Target, the endoribonuclease YbeY from Gammaproteobacteria: MNSIEAPSLKSAARKLLNSMNVTVEISNDCDYHWVPEEDVCASWIKSAMDLVDTQRICSISLRFVDEAEAESLSSQFRGQAHAANVLSFPVELPAAVTENLQAEPLGDVVICPAILEREAGEQGKTHQAHCAHLLIHGVLHLLGYQHDDNGRAEAMERLEINALESLGFPNPYLVG

Starting design, a 68-residue minibinder: METAEELIEQSERAIEELEERLGGAPYEYAIRVLKQLIEALRNGDDPEVIALLRVIRDFLAEKVEENR

The two are predicted to dock like this:
């Protein structure tokens, strides 16, 4: 008997996640008024997912945290003394588990709005443009893209640029 | 041969240990997903459910060991 093909098992797993193509679960531990709502974040993530795999149904946990928590996470999980603007924590689940879910859970993206605001001010960007870039950047990391050599950095940056441009945001890698 | 009830109990203990020791990322979302799946499987006792629960139990045991 094939242990995964039974109707009752597939039915039970499918009821767990009733989701659209991209689902975002937001936790906002900060009271920043410009933090976008779930449907906006989902549309930004969808722009990136459409460039990678339009048929993929996924879910993402997005957390907005204060600078103290961002610093703690950077220290604990990256060995860095200063807070990062965005951190990504891919979920790694066995294939047998993910095959029984309607939406593939990709993991957590953690953004620090305090750092984002400072960077946006320094770079002459709106909060929305910088947030979209950091979120797309974080999602691409969840999908396995890396910025650690020239070839992979170029591929990842091209996806970011294209996703942002489709949303009407400028290329984040241009000086100015 | 392990029962679904035994596999669930072992998985739930592992989850509690991870939640107490880590308190968040990087396992927070994965743990929520697995808790929901275990709950959906709780009343199933056919071979396919048992096989999936064993996969879940083994995965969680591995994560506990990695984070001792």
């Amino acid at each position: 008997m094939n242990s995964i093909e039974a109707p009752s098992l597939k039915s039970a797993a499918r009821k767990l996640l009733n989701s659209m193509n991209v689902t975002v679960e937001i936790s906002n531990d900060c009271d920043y008024h410009w933090v976008p709502e779930e449907d906006v974040c989902a549309s930004w993530i969808k722009s990136a997912m459409d460039l990678v795999d339009t048929q993929r149904i996924c879910s993402i946990s997005l957390r907005f945290v204060d600078e103290a928590e961002a610093e703690s996470l950077s220290s604990q999980f990256r060995g860095q003394a200063h807070a990062a603007n965005v951190l990504s924590f891919p979920v790694e689940l066995p294939a047998a588990v993910t095959e029984n879910l309607q939406a593939e859970p990709l993991g957590d993206v953690v953004i620090c709005p305090a750092i984002l605001e400072r960077e946006a001010g320094e770079q002459g960007k709106t909060h929305q443009a910088h947030c979209a870039h950091l979120l797309i950047h974080g999602v691409l990391h969840l999908l396995g893209y890396q910025h650690d050599d020239n070839g992979r950095a170029e591929a990842m940056e091209r996806l970011e640029i294209n996703a942002l441009e489709s949303l009407g945001f400028p290329n984040p890698y241009l000086v100015g | 041969m392990e029962t679904a009830e035994e596999l669930i109990e072992q998985s739930e203990r592992a989850i509690e240990e991870l939640e107490e020791r880590l308190g968040g990322a990087p396992y927070e979302y994965a743990i929520r997903v697995l808790k929901q799946l275990i709950e959906a499987l709780r009343n199933g006792d056919d071979p396919e459910v048992i096989a999936l629960l064993r996969v879940i139990r083994d995965f969680l045991a591995e994560k506990v060991e990695e984070n001792r």

The site on the target combined a largely polar stretch of strands (E25, S59, S61, R63, D108), a hydrophobic patch (L73, F77, F89), and mostly nonpolar loops and helix from V91 to P105. The binder met it with its second and third helices and the loop before the second. All structures here were computed rather than measured, and every verdict on binding is a prediction drawn from a modeled interface.

Each variant was made from the best design so far and compared with it. Mutated positions always belong to the binder.

## Variant 1: positions 29, 32 and 59

Y to I at position 29, R to K at position 32 and F to W at position 59 were together predicted to boost binding. In the second helix, I29 gave up the tyrosine's hydrogen bond to target S59, stayed against target S61, P105 and G107, and added a backbone hydrogen bond to target D108. K32 kept the salt bridge to target E25 but lost a hydrogen bond to S61. In the third helix, W59 still covered target L93 and P94 and gained a hydrogen bond to the E92 backbone, which a phenylalanine ring cannot donate. No single mutation could be credited, and all three were carried forward.

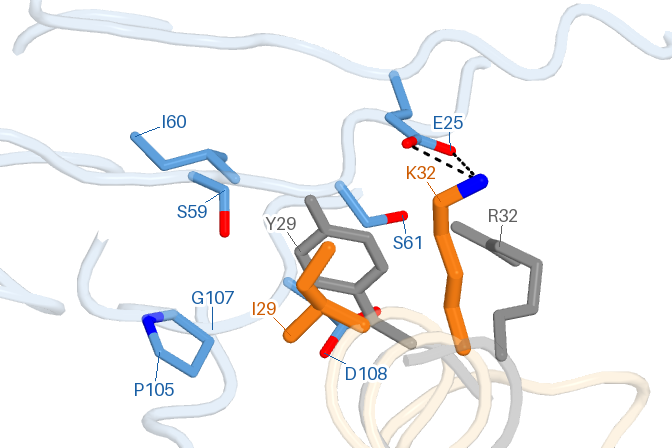
Y to I at position 29 and R to K at position 32, with old side chains gray, new ones orange and target residues, including E25, S61 and P105, blue. The close-ups each come from a single predicted structure, whose polar contacts are dashed; the description keeps to bonds found in a majority of the models.

## Variant 2: positions 25, 26 and 48

Combining A to I at position 25, P to D at position 26 and E to V at position 48 was predicted to diminish binding sharply. The binder could no longer be placed reliably. In its loop, A25 had rested on target R63 and L73, and P26 on target F77 and F89, while E48 had no lasting contact. A charge facing those aromatic rings is one plausible cause.

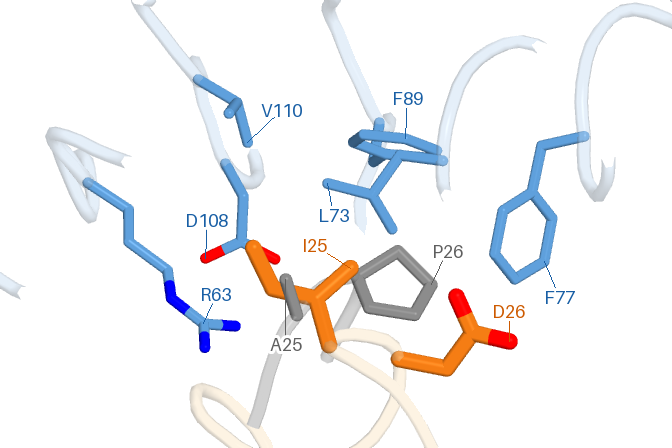
A to I at position 25 and P to D at position 26, near target L73, F77 and F89.

## Variant 3: positions 30 and 48

A to V at position 30 with E to D at position 48 was predicted to diminish binding greatly. V30 reached target V91 as well as alanine's partner L93, but the binder shifted and its A25 left target R63 and L73. Position 48 still had no steady partner, making the branched bulk at 30 the likelier cause.

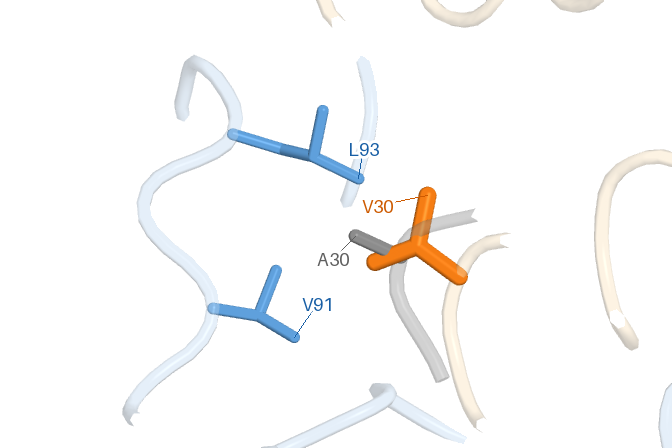
A to V at position 30, beside target V91 and L93.

## Variant 4: positions 26 and 55

Pairing P to Y at position 26 with V to W at position 55 greatly diminished predicted binding. P26 had lain against target F77 and F89, and V55 against target P94 and A96. The larger rings may not have fitted, but no dependable bound structure emerged to show it.

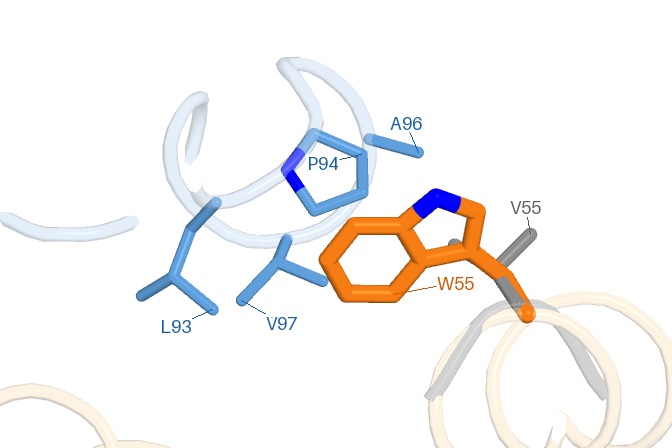
V to W at position 55, laid onto the earlier design's pose near target P94 and A96.

## Variant 5: positions 22 and 27

L to W at position 22 and Y to N at position 27 were predicted to diminish binding. The first-helix leucine had touched target F77, whereas tryptophan found no steady partner, and position 27 remained marginal. The binder moved and its loop traded contacts across the hydrophobic patch, which suggests a poorer fit.

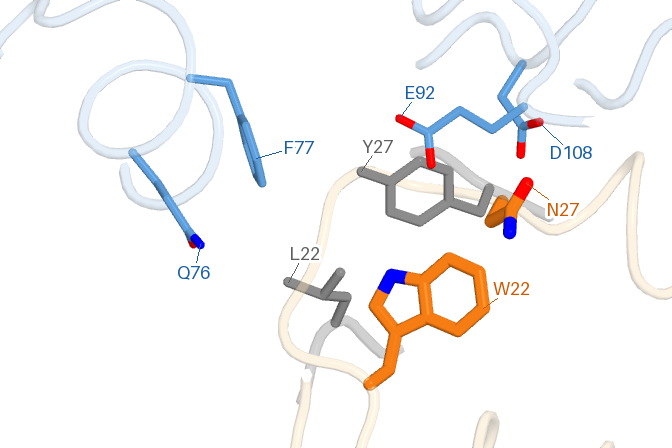
L to W at position 22 and Y to N at position 27, with target F77, E92 and D108.

## Variant 6: position 28

E to T at position 28 left predicted binding about the same. Threonine lost the salt bridge to target R63 and the hydrogen bond to S61, but gained a hydrogen bond to target D108. Either the exchange was even or those bonds mattered little.

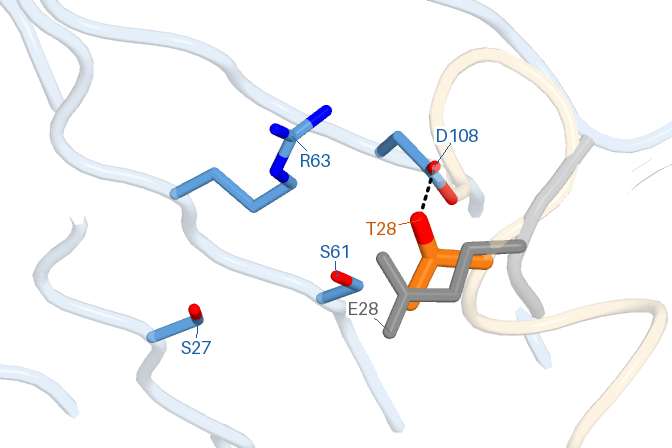
E to T at position 28, among target S61, R63 and D108.

## Variant 7: position 29

With I to H at position 29, binding was predicted to hold level. Histidine kept the isoleucine's contacts and added hydrogen bonds to target S59, perhaps offset by binder E28 losing target S61. Isoleucine stayed.

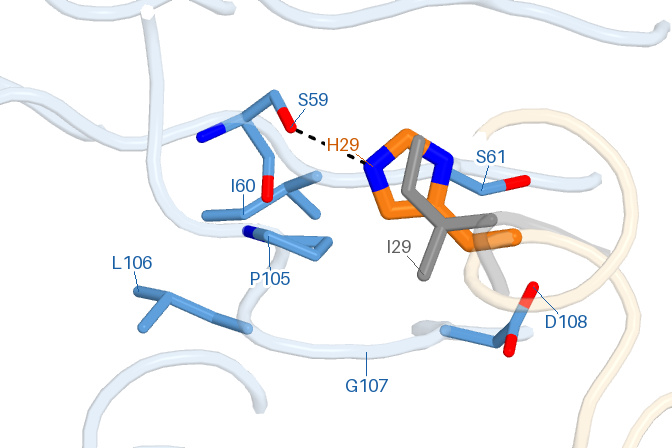
I to H at position 29, facing target S59, S61 and P105.

## Variant 8: positions 48 and 55

E to V at position 48 plus V to D at position 55 made little difference to predicted binding. Position 48 stayed out of steady contact, and D55 only grazed target P94 and A96, where valine had sat snugly. That third-helix contact appeared dispensable.

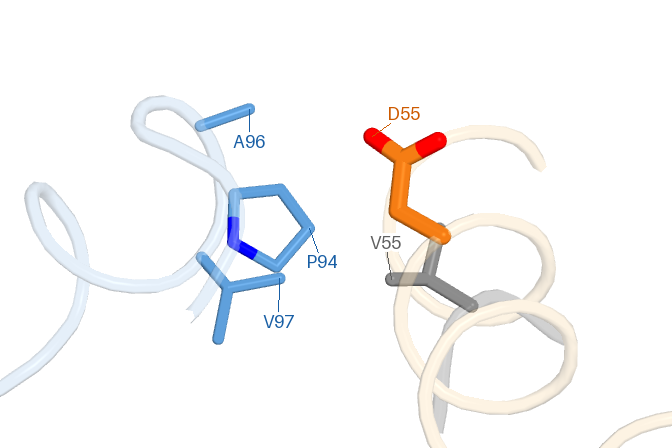
V to D at position 55, near target P94, A96 and V97.

## Variant 9: position 34

L to W at position 34 was predicted to diminish binding severely. This second-helix leucine had nestled against target L93 and V97, while tryptophan merely brushed L93. The binder shifted and its I29 lost target P105, suggesting the ring was too large for the space.

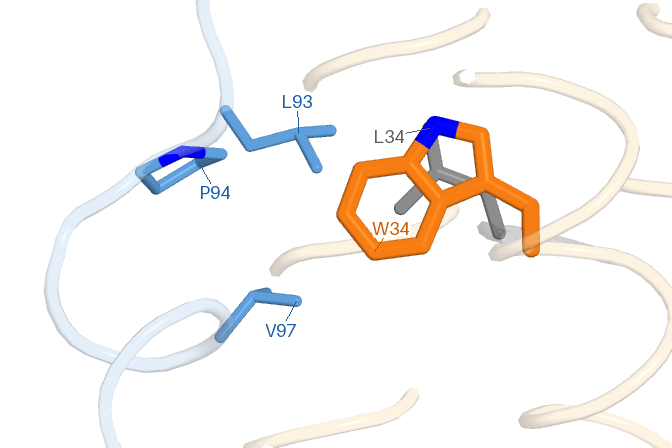
L to W at position 34, with target L93, P94 and V97.

## Variant 10: positions 26 and 29

P to Y at position 26 together with I to Q at position 29 diminished predicted binding. Y26 retained target F77 and F89. Q29 made hydrogen bonds to the target backbone at S59, L106 and G107, but both it and binder E28 lost their backbone bonds to target D108. The new bonds may not have repaid that loss.

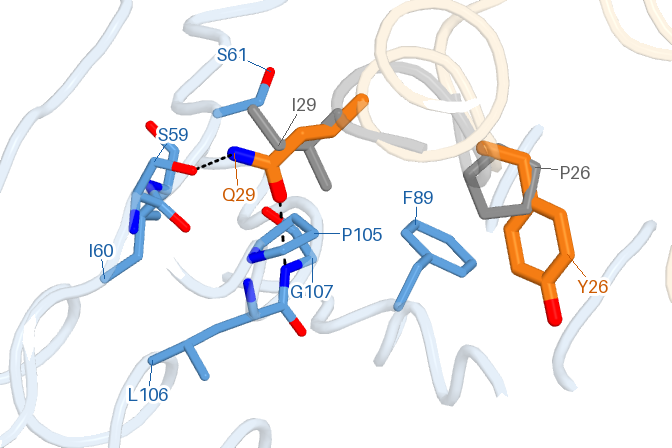
I to Q at position 29 and P to Y at position 26, with target S59, F89 and G107.

## Variant 11: position 33

V to S at position 33 was predicted to boost binding. Valine had leaned on target P105, and serine met target L101 instead. Binder I29, A30 and L37 gained contacts with target I60, V91 and N100, respectively, although binder A25 loosened and a salt bridge to target E92 disappeared. The smaller side chain may have let the second helix settle closer. S33 was carried forward.

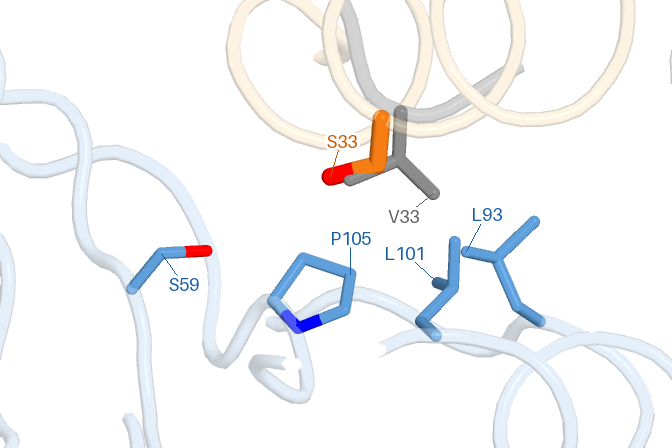
V to S at position 33, near target L101 and P105.

## Variant 12: position 28

After E to A at position 28, predicted binding was essentially unchanged. Alanine kept the backbone hydrogen bond to target D108 and lost contact with target S61. It also removed a negative charge close to D108, which may have compensated. Glutamate stayed.

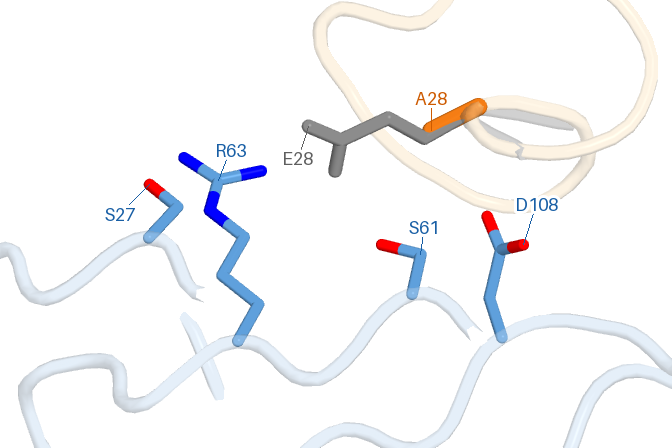
E to A at position 28, beside target S61 and D108.

## Variant 13: positions 25 and 27

A to P at position 25 with Y to L at position 27 boosted predicted binding. Where alanine had only skimmed the surface, proline sat against target L73, F89, D108 and V110. L27 preserved the backbone hydrogen bond to target D108. Proline probably filled the hydrophobic patch and stiffened the loop, though it was not tested alone. Both mutations were carried forward.

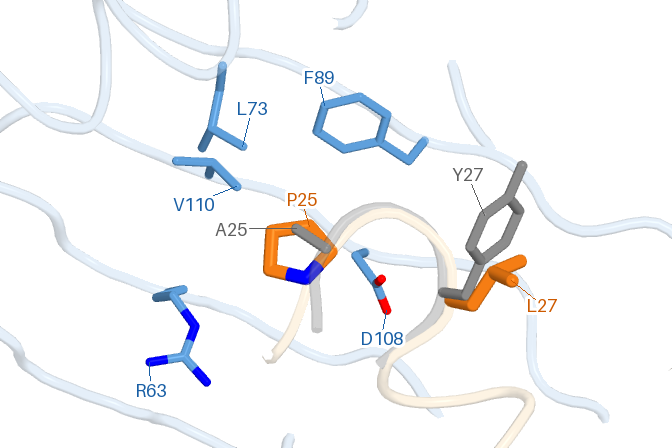
A to P at position 25 and Y to L at position 27, with target L73, F89 and D108.

## Variant 14: positions 27, 29 and 30

L to R at position 27, I to K at position 29 and A to F at position 30 were jointly predicted to diminish binding steeply. R27 formed a salt bridge with target D108, but K29 lost nearly all the isoleucine's contacts along the strands. F30 met target P105 instead of V91, and the displaced binder's P25 left target L73 and F89. Charge at 29 or bulk at 30 could be responsible.

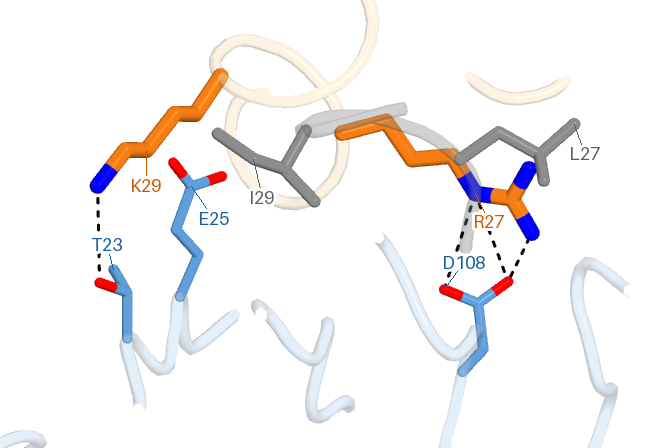
I to K at position 29 and L to R at position 27, with the old binder laid onto the new pose near target T23, E25 and D108.

## Variant 15: position 37

Changing L to Q at position 37 was predicted to diminish binding. Leucine had lain against target N100 and L101. Glutamine kept L101 and hydrogen-bonded to the target V97 backbone, but lost N100. A nonpolar side chain apparently suited this surface better.

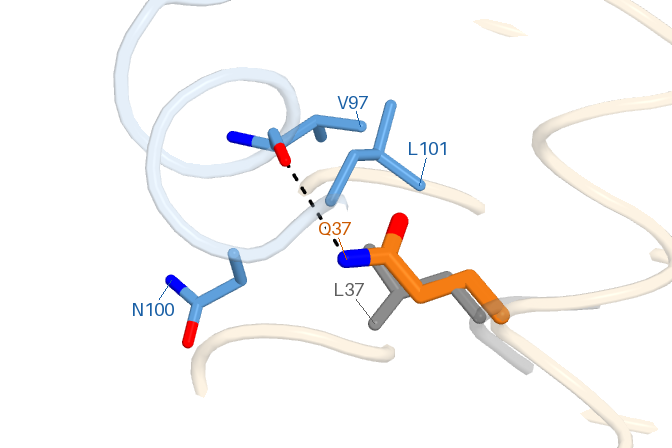
L to Q at position 37, facing target V97, N100 and L101.

## Variant 16: position 23

G to N at position 23 had no appreciable effect on predicted binding. The loop glycine scarcely reached target R63, and asparagine added only a glancing contact with target E69, consistent with a peripheral position. Glycine stayed.

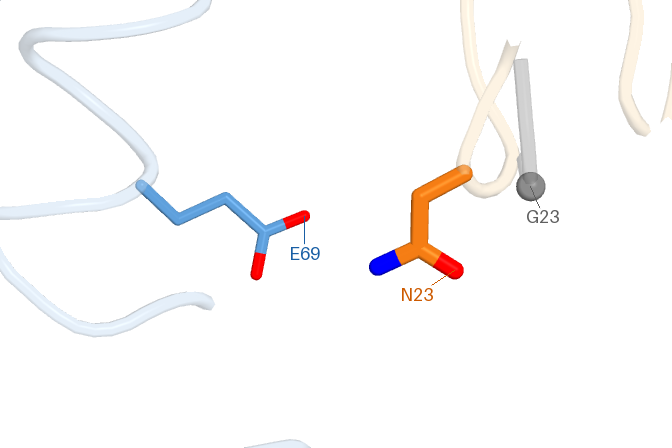
G to N at position 23, near target E69.

## Variant 17: position 34

L to W at position 34, now in a binder carrying P25, L27 and S33, was predicted to diminish binding greatly again. This time tryptophan kept target L93 and added V97, but binder P25 lost target L73 and D108, and binder L52 lost target A96. Accommodating the ring seemingly cost contacts elsewhere.

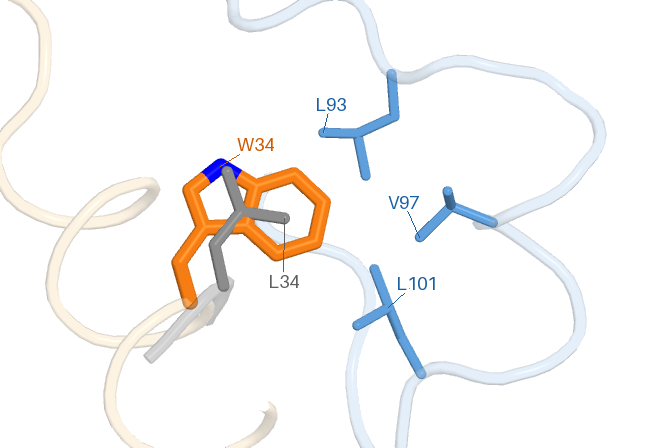
L to W at position 34, with target L93, V97 and L101.

## The final design

Variant 13 was the best overall and was predicted to bind far better than the start. It carried the new residues P25, L27, I29, K32, S33 and W59.

Final sequence: METAEELIEQSERAIEELEERLGGPPLEIAIKSLKQLIEALRNGDDPEVIALLRVIRDWLAEKVEENR

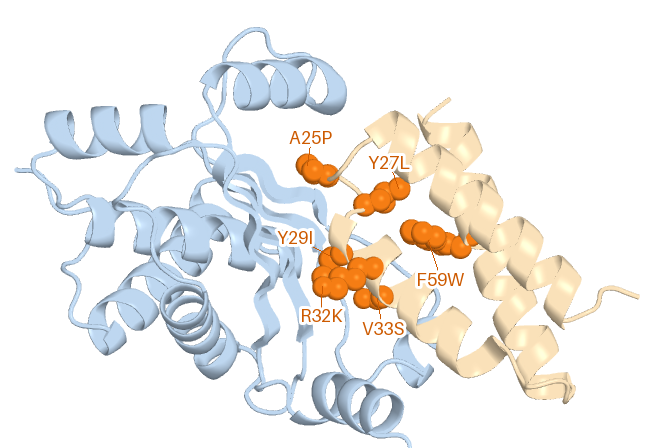
The final complex, with the target pale blue, the binder pale orange and side chains that differ from the start as orange spheres.

## What the target wants from a binder

The predictions favored a compact nonpolar loop, with prolines at 25 and 26 over target L73, F77 and F89, followed by backbone hydrogen bonds from positions 27 to 29 to target D108. In the second helix they favored isoleucine or histidine at 29, small residues at 30 and 33, and leucines at 34 and 37 against target L93 and L101. Binder K32 paired with target E25 and binder W59 covered target L93 and P94, though neither was tested alone. Positions 23, 28 and 48 tolerated some change, and 55 accepted aspartate.

The predictions argued most clearly against tryptophan at 34 and glutamine at 37. Combined mutations also cast doubt on replacing P26, on lysine or glutamine at 29, and on added bulk at 22, 30 or 55. A new hydrogen bond or salt bridge generally seemed worth less than keeping the loop and second helix closely seated.